Q: The target is a Fic/DOC family protein from Acinetobacter, possibly just one domain of it. Its sequence: MDDKLEFYLDAKDILSQPTSCQAQGDYKKALEKEITEHRIAKMEISPLRGNYDLDHLSKIHEKIFEHIYDWAGEVRLDDISKRAIDPNGNYEIGHFLDKNLIPDELNKFSQAVKEKDHLKGLDKDQFVQEFTQLYAKLNEAHPFEEGNGRAAKLMMNQLANDAGYTMVYSKVAVSDWILCV

The starting 69-residue minibinder: MTDKELEELVSLADVLFNDFKDSLDKAKARQFFQFIKKTLNDIYPSVKDNPKILKLHNKLYRKVEKALQ

The two are predicted to dock like this:
Amino acid sequence: MDDKLEFYLDAKDILSQPTSCQAQGDYKKALEKEITEHRIAKMEISPLRGNYDLDHLSKIHEKIFEHIYDWAGEVRLDDISKRAIDPNGNYEIGHFLDKNLIPDELNKFSQAVKEKDHLKGLDKDQFVQEFTQLYAKLNEAHPFEEGNGRAAKLMMNQLANDAGYTMVYSKVAVSDWILCV
Amino acid sequence: MTDKELEELVSLADVLFNDFKDSLDKAKARQFFQFIKKTLNDIYPSVKDNPKILKLHNKLYRKVEKALQ
């Protein structure tokens, strides 16, 4: 059935800055969570194929968020900064890629994946090194207003699985780092 | 809650229902249908006086109840 090699991924190795989540539950947030988690689970079983470019990532994002965000699959119009609290409680502000650079950076990302033969044929240490670098670049681009983490994770899961690896996520304690969903 | 917010909630609940109505995971689907039913019951006092939203609410409620039978 599944003969892929497992590898360990820590959120701190793919994020340029700490991320915190302060989501408050209400009916809308609860419904959005359940819908998106279901759609993500379906795509993990039946992946949406593509060329690891902006079009591919945008279609994944659209499939997760259609009927939830009216801008699902659309690249953001504004620059974004994120507020984060590190494990010591210190307050940081991080910035994502300039929105005007997003198309070129995603084209470079796609080309890098292609040039590296989709990370196939690498031993575990080589794979993790290359995978972590690609994933960090994808996260820095942050092309959408919301839902970037979930869309990127699905696309990177597809890359890993096709290369013969299963990504195993570390538990992220509240006192360390939290990957917002 | 405003009428716009109420309509958005009913719309999202309908999305959740449609995503799970043909699911092979029947136990998980039933959990979500019960959650939708609870949500619709909770907002009913707020929607009952708006005919447009009430129509959407009642239509979804009937679909959910049928699926829970």
């Amino acid at each position: 059935m599944d003969d892929k090699l497992e590898f360990y991924l820590d959120a701190k190795d793919i994020l340029s800055q700490p991320t915190s989540c302060q989501a408050q539950g209400d009916y809308k947030k609860a419904l959005e969570k359940e819908i998106t988690e279901h759609r993500i689970a379906k795509m993990e079983i039946s992946p949406l194929r593509g060329n690891y470019d902006l079009d591919h990532l945008s279609k994944i994002h659209e499939k997760i968020f259609e009927h939830i965000y009216d801008w699902a699959g659309e690249v953001r119009l504004d620059d974004i900064s994120k507020r984060a609290i590190d494990p010591n409680g210190n307050y940081e502000i991080g910035h994502f890629l300039d929105k005007n650079l997003i198309p070129d950076e995603l084209n470079k990302f796609s080309q890098a994946v292609k040039e590296k033969d989709h990370l196939k044929g690498l031993d575990k240490d080589q794979f993790v090194q290359e995978f972590t670098q690609l994933y960090a670049k994808l996260n820095e681009a942050h092309p959408f207003e919301e839902g970037n983490g979930r869309a990127a994770k699905l696309m990177m899961n597809q890359l890993a699985n096709d290369a013969g690896y299963t990504m195993v996520y570390s538990k992220v304690a509240v006192s360390d780092w939290i990957l917002c969903v | 809650m405003t009428d716009k917010e109420l309509e958005e909630l009913v719309s999202l609940a309908d999305v959740l229902f449609n995503d799970f109505k043909d699911s092979l995971d029947k136990a998980k689907a039933r959990q979500f249908f019960q959650f939708i039913k609870k949500t619709l019951n909770d907002i009913y006092p707020s929607v009952k006086d708006n005919p447009k939203i009430l129509k959407l609410h009642n239509k979804l409620y009937r679909k959910v109840e049928k699926a829970l039978q």

Where do they meet?

A: The binder's first two helices lie along a helical stretch of the target. Binder L9, L12, V15, L16, F35 and T39 cover a largely nonpolar strip that includes target Y27, L31 and I35, while binder D19 forms a salt bridge with target R39. All structures and outcomes here are computed, not measured in a lab.

Q: Trial 1 makes F20Y, K38E and D42N. Does the variant bind better or worse than its parent, the starting design?

A: Neither; predicted binding is about the same, so the parent stays. Binder Y20 adds a hydrogen bond to target H38, N42 keeps the aspartate's hydrogen bond to target Y27, and E38 gives up only a marginal contact.

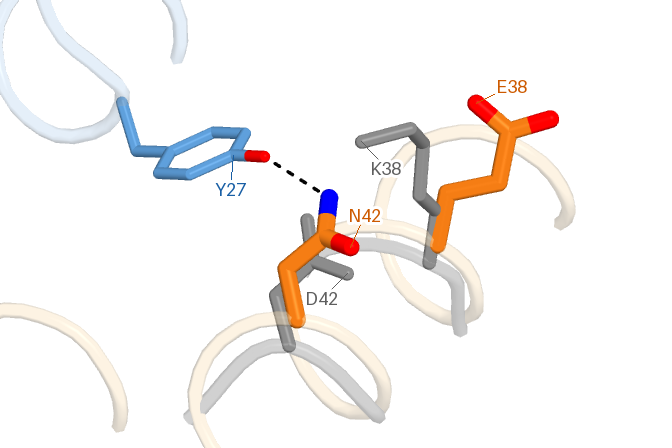
D42N and K38E near target Y27, with old side chains gray, new ones orange and target residues blue. Here and below, any dashes link polar atoms that lie close in one sampled model; the text counts only contacts that most of the models share.

Q: Are L16Y, D19T, F20E and K38I in trial 2 bad news for binding?

A: Yes, predicted binding suffers, and no reliable pose emerges. Threonine cannot reproduce binder D19's salt bridge, and glutamate removes the ring lying against target H38. Either could contribute, but the four substitutions cannot be separated.

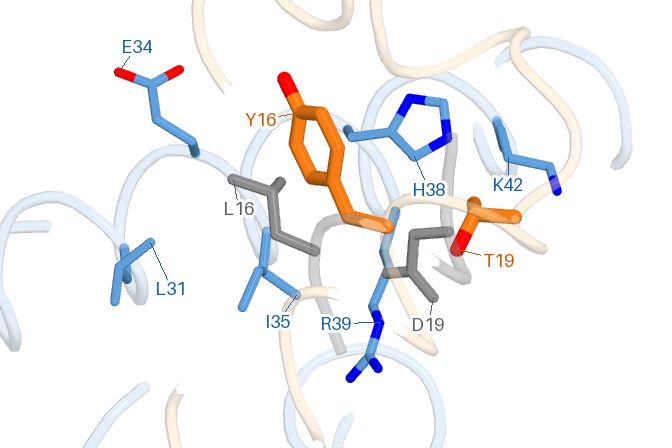
L16Y and D19T overlaid on the parent's pose, near target E34, I35, H38 and R39.

Q: Do V15T, L16A, D42S and N58K in trial 3 make the binder less effective?

A: No, it is predicted to be far more effective, and becomes the parent. The pose shifts. Binder S42 trades the aspartate's hydrogen bond with target Y27 for one to the backbone of target P18, gains a backbone hydrogen bond with Q24, and still touches Y27. Binder K58 now reaches target F7 and Y8. Binder T15 keeps only target H67, and A16 only I35. Smaller side chains may let the binder settle differently, though no substitution is isolated.

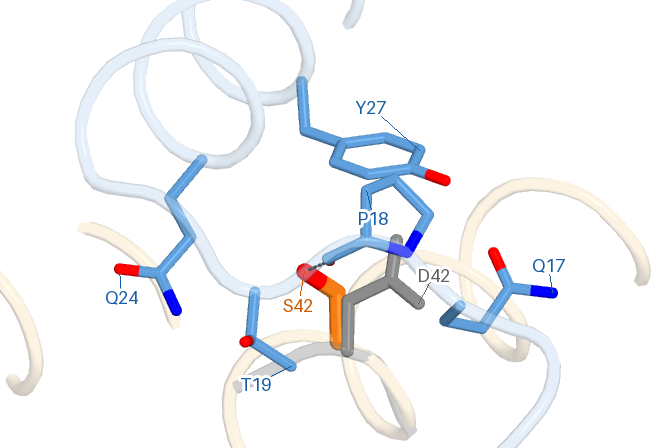
D42S with the old binder overlaid on the new pose, near target P18, Q24 and Y27.

Q: Would A16L, F20Q, T39L and Y61W in trial 4 leave binding unaffected?

A: No, it is expected to drop. Binder L16 and L39 both reach target L31, and Q20 hydrogen-bonds to target H38 but leaves E34. Binder W61 keeps target Y8 and loses L9. As the pose shifts, binder F32 and F35 also lose contacts, so the added bulk may displace existing packing.

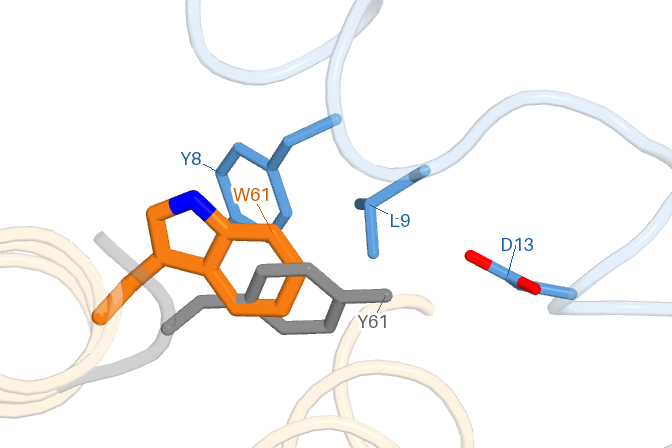
Y61W near target Y8, L9 and D13.

Q: Is binding preserved with L12H, A13S, F32R and Y44Q in trial 5?

A: No, the prediction is far weaker. Binder H12 hydrogen-bonds to target E32 but leaves L31 and I35. Binder R32 forms a salt bridge with target E34 and also leaves L31. Binder Q44 loses the tyrosine's contacts with target L5, E6, L9 and I14, while S13 changes little. The new polar bonds apparently cannot repay the lost hydrophobic packing.

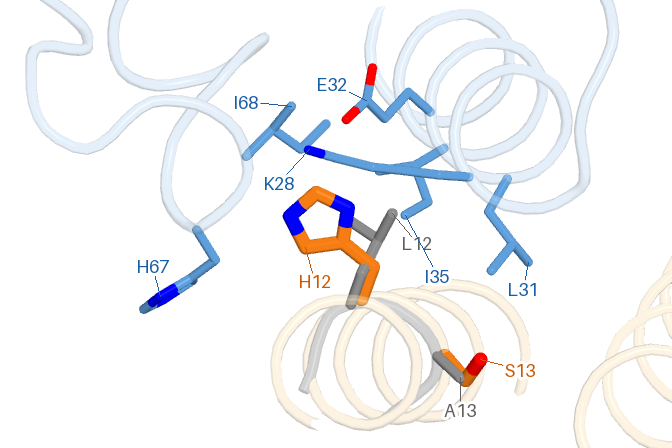
L12H and A13S near target L31, E32 and I35.

Q: What is the net effect of L6R, L12K and D19H in trial 6?

A: A large predicted loss, with no dependable pose. Lysine puts a charge where binder L12 meets target L31 and I35, and histidine removes the negative partner of target R39. Both are plausible costs. Binder L6 only grazes the target in the parent.

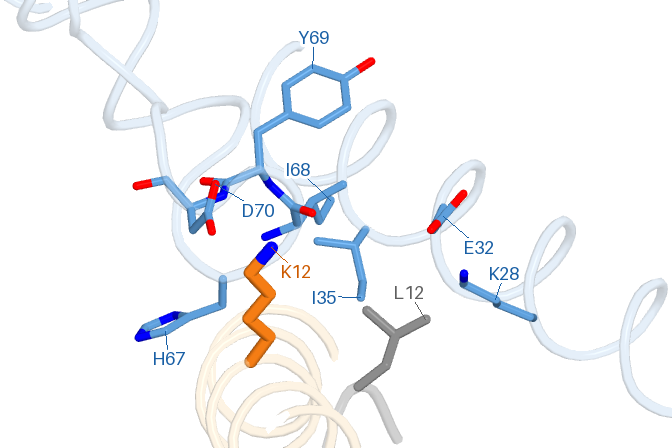
L12K overlaid on the parent's pose, near target K28, E32 and I35.

Q: Trial 7 brings L12I, Y44H, P45V and R62M. Better or worse?

A: Worse, by prediction. Binder I12 keeps target L31, E32 and I35, exchanging K28 for I68. Binder H44 holds only L9 and I14 of the tyrosine's partners, V45 loses the proline's contacts with target I14 and T19, and M62 leaves target F7. The bond from binder S42 to target P18 also goes, suggesting that this end of the second helix loosens.

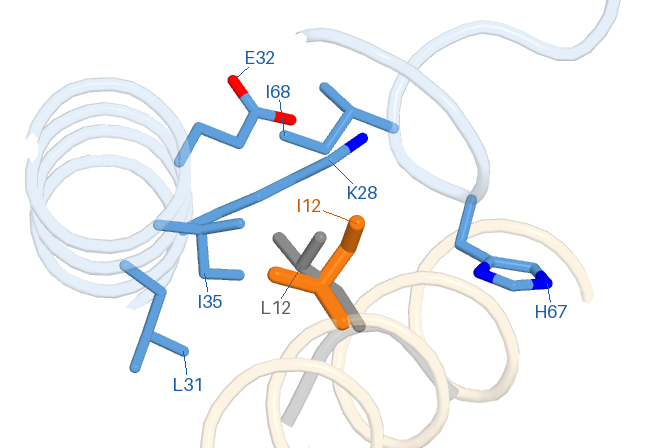
L12I near target L31, I35 and I68.

Q: Do L12I, N41D and Y61K in trial 8 spell trouble?

A: Yes, modelled binding falls and the pose shifts. Binder I12 retains most of the leucine's contacts. Binder D41 loses target D13, I14 and Q17, perhaps repelled by D13's like charge. Binder K61 loses the tyrosine's hold on target Y8 and L9, and S42 again lets go of target P18.

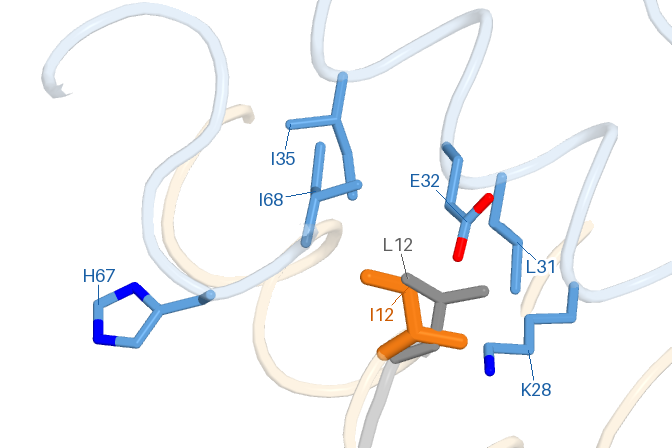
L12I with the old binder overlaid on the new pose, near target L31, E32 and I35.

Q: Do M1L, L12F, Y44S and S46E in trial 9 render the binder less effective?

A: Yes, far less in the prediction, which finds no convincing pose. Serine is too small to span the patch under binder Y44, and phenylalanine may crowd position 12. The other two substitutions alter residues that contact target Q24, so the cause is unresolved.

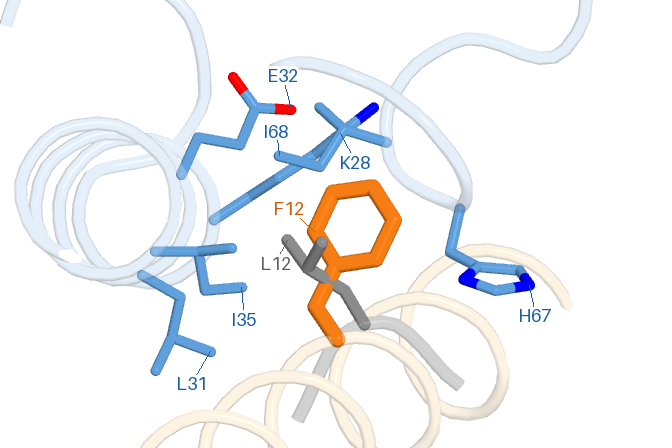
L12F near target K28, L31 and I35.

Q: Is binding unchanged by L12I, H57F and K58E in trial 10?

A: No, it is predicted to drop. Phenylalanine cannot make binder H57's hydrogen bond to target Y8, and moves to F7. Binder E58 leaves target Y8 and only brushes F7. Binder I12 behaves as in trial 8, and the S42 bond to target P18 disappears again. A weaker grip by the third helix could explain the result.

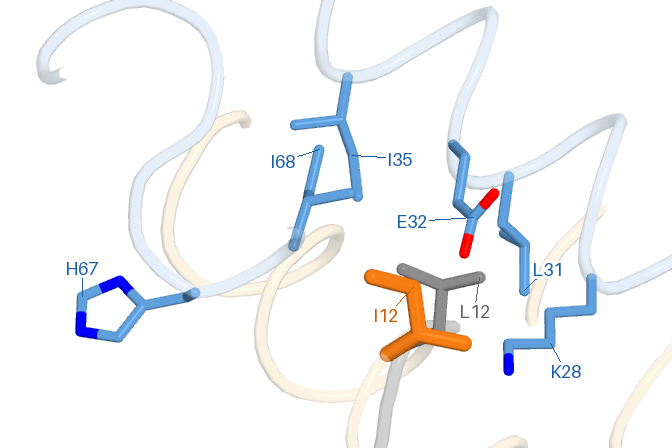
L12I near target K28, L31 and E32.

Q: Does binding survive F20Y, F35V, K58I and R62L in trial 11?

A: It is greatly reduced in the prediction, and the pose is uncertain. F20Y belongs to the neutral trial 1, making it a weaker suspect. Valine probably cannot cover target Y27, A30 and L31 as binder F35 does, and the other two substitutions change residues touching target F7.

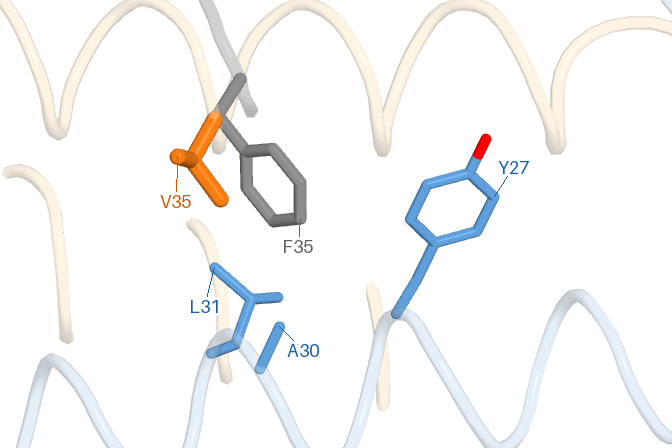
F35V near target Y27, A30 and L31.

Q: What do L6R, T39D and S46G in trial 12 add up to?

A: A large computed loss in binding, without a trustworthy pose. Aspartate places a charge where binder T39 rests against target Y27, possibly at a cost in shed water. Glycine removes binder S46's hydrogen-bonding side chain near target Q24 and may weaken the helix.

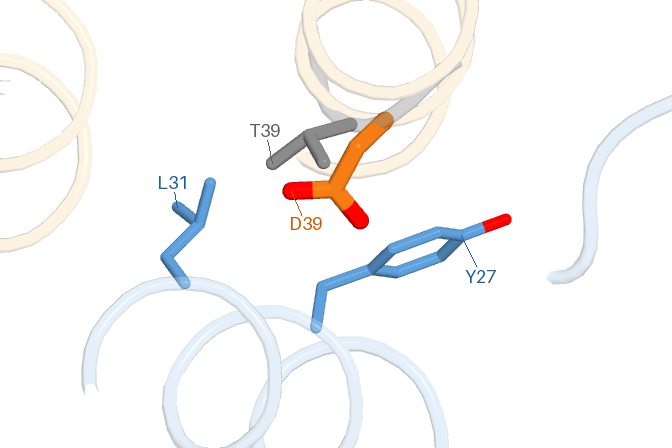
T39D overlaid on the parent's pose, near target Y27 and L31.

Q: With L12I, L24G and F32M, does trial 13 bind better or worse?

A: Far better, as predicted, and it becomes the parent. Binder I12 now touches target L31 and I68, M32 keeps the phenylalanine's partners L31 and E34, and G24, in a loop, makes no lasting contact. Binder E8 gains a salt bridge with target K28, and T15 reaches target I35, but both also appear in the three weaker L12I variants. The contacts therefore don't explain the gain. One difference is that this variant keeps the S42 bond to target P18, which those three lose.

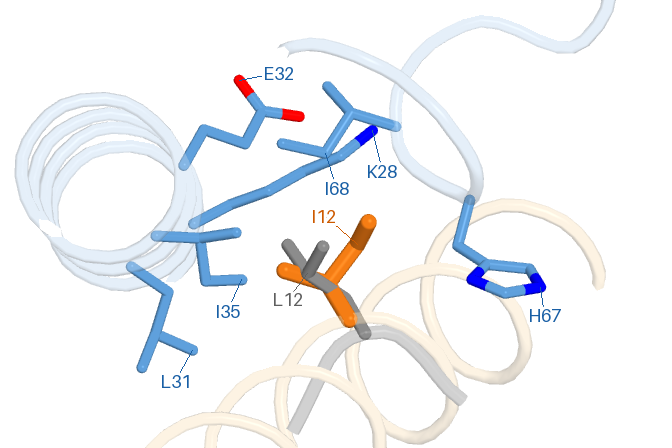
L12I near target K28, L31 and I68.

Q: Are L6R, I43L and R62K in trial 14 bad news?

A: No, the prediction is about level, and the parent stays. Binder R6 only skims target C21 and Q24, L43 eases away from target Q24, and K62 picks up target F7. L6R is tolerated here, which suggests that its companions matter more in trials 6 and 12.

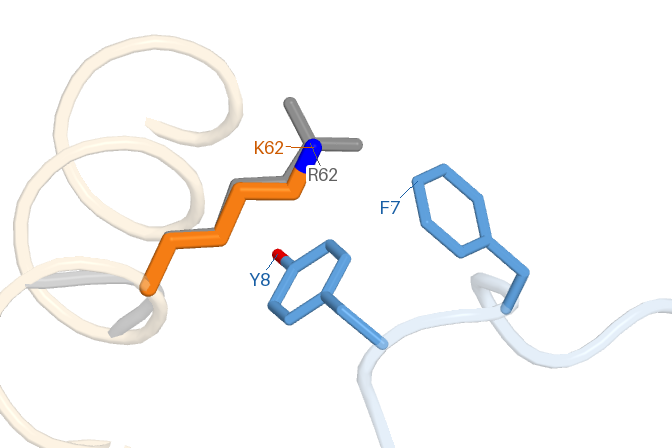
R62K near target F7 and Y8.

Q: Do K28Y, Q31L and T39A in trial 15 make the binder less effective?

A: Yes, predicted binding is weaker. Binder Y28, previously a lysine without stable contacts, hydrogen-bonds to target E34 and meets W177. Binder L31 grazes target W177 and I178, and A39 still touches target Y27. But the pose shifts: binder M32 leaves target L31, and binder K38 and N41 leave target Q17 and D13. Reaching the new patch may pull the second helix out of place.

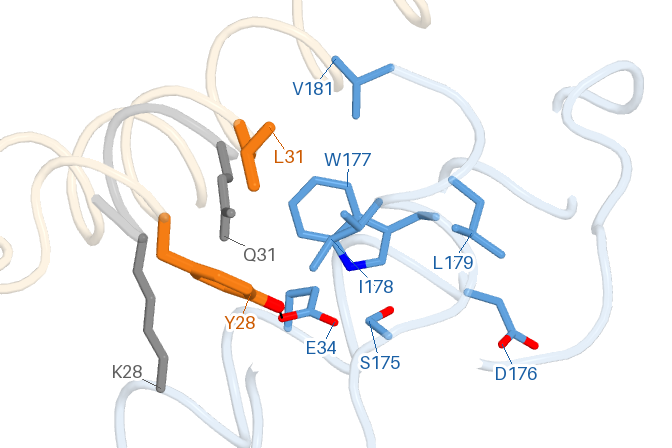
K28Y and Q31L near target E34, W177 and I178.

Q: Which design is best overall?

A: The trial 13 variant, predicted to bind far better than the start, with a confidently modelled interface. It carries L12I, V15T, L16A, L24G, F32M, D42S and N58K: MTDKELEELVSIADTAFNDFKDSGDKAKARQMFQFIKKTLNSIYPSVKDNPKILKLHKKLYRKVEKALQ

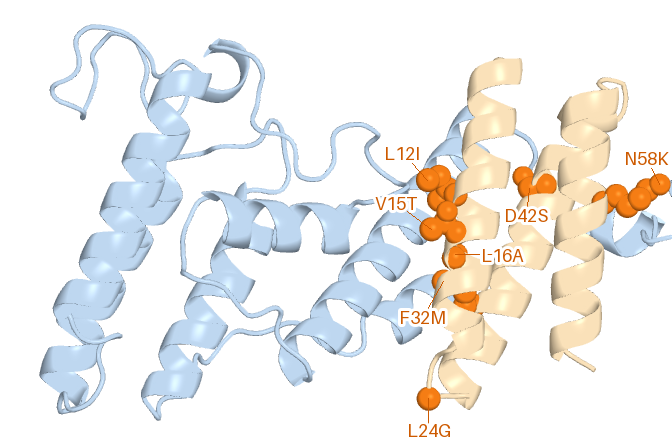
The final complex, with the target pale blue, the binder pale orange and side chains that differ from the start as orange spheres.

Q: What does this target want from a binder?

A: The predictions favor nonpolar cover for target Y27, L31 and I35: an aliphatic residue at binder 12, methionine or phenylalanine at 32, an aromatic ring at 35, and compact residues at 15 and 16. Binder E8 and D19 supply negative partners for target K28 and R39, with a ring at binder 20 against target H38.

Further along, they favor a small hydrogen-bonding S42 beside target P18, with binder N41, Y44 and P45 gathered around target I14. Binder H57, K58 and Y61 hold the loop carrying target E6, Y8 and L9.

They disfavor polar or bulky residues at binder 12, negative charge at 39 or 41, shrinking 35 or 44, and new contacts that displace established ones. Because every trial combines substitutions, these preferences for individual positions remain inferences.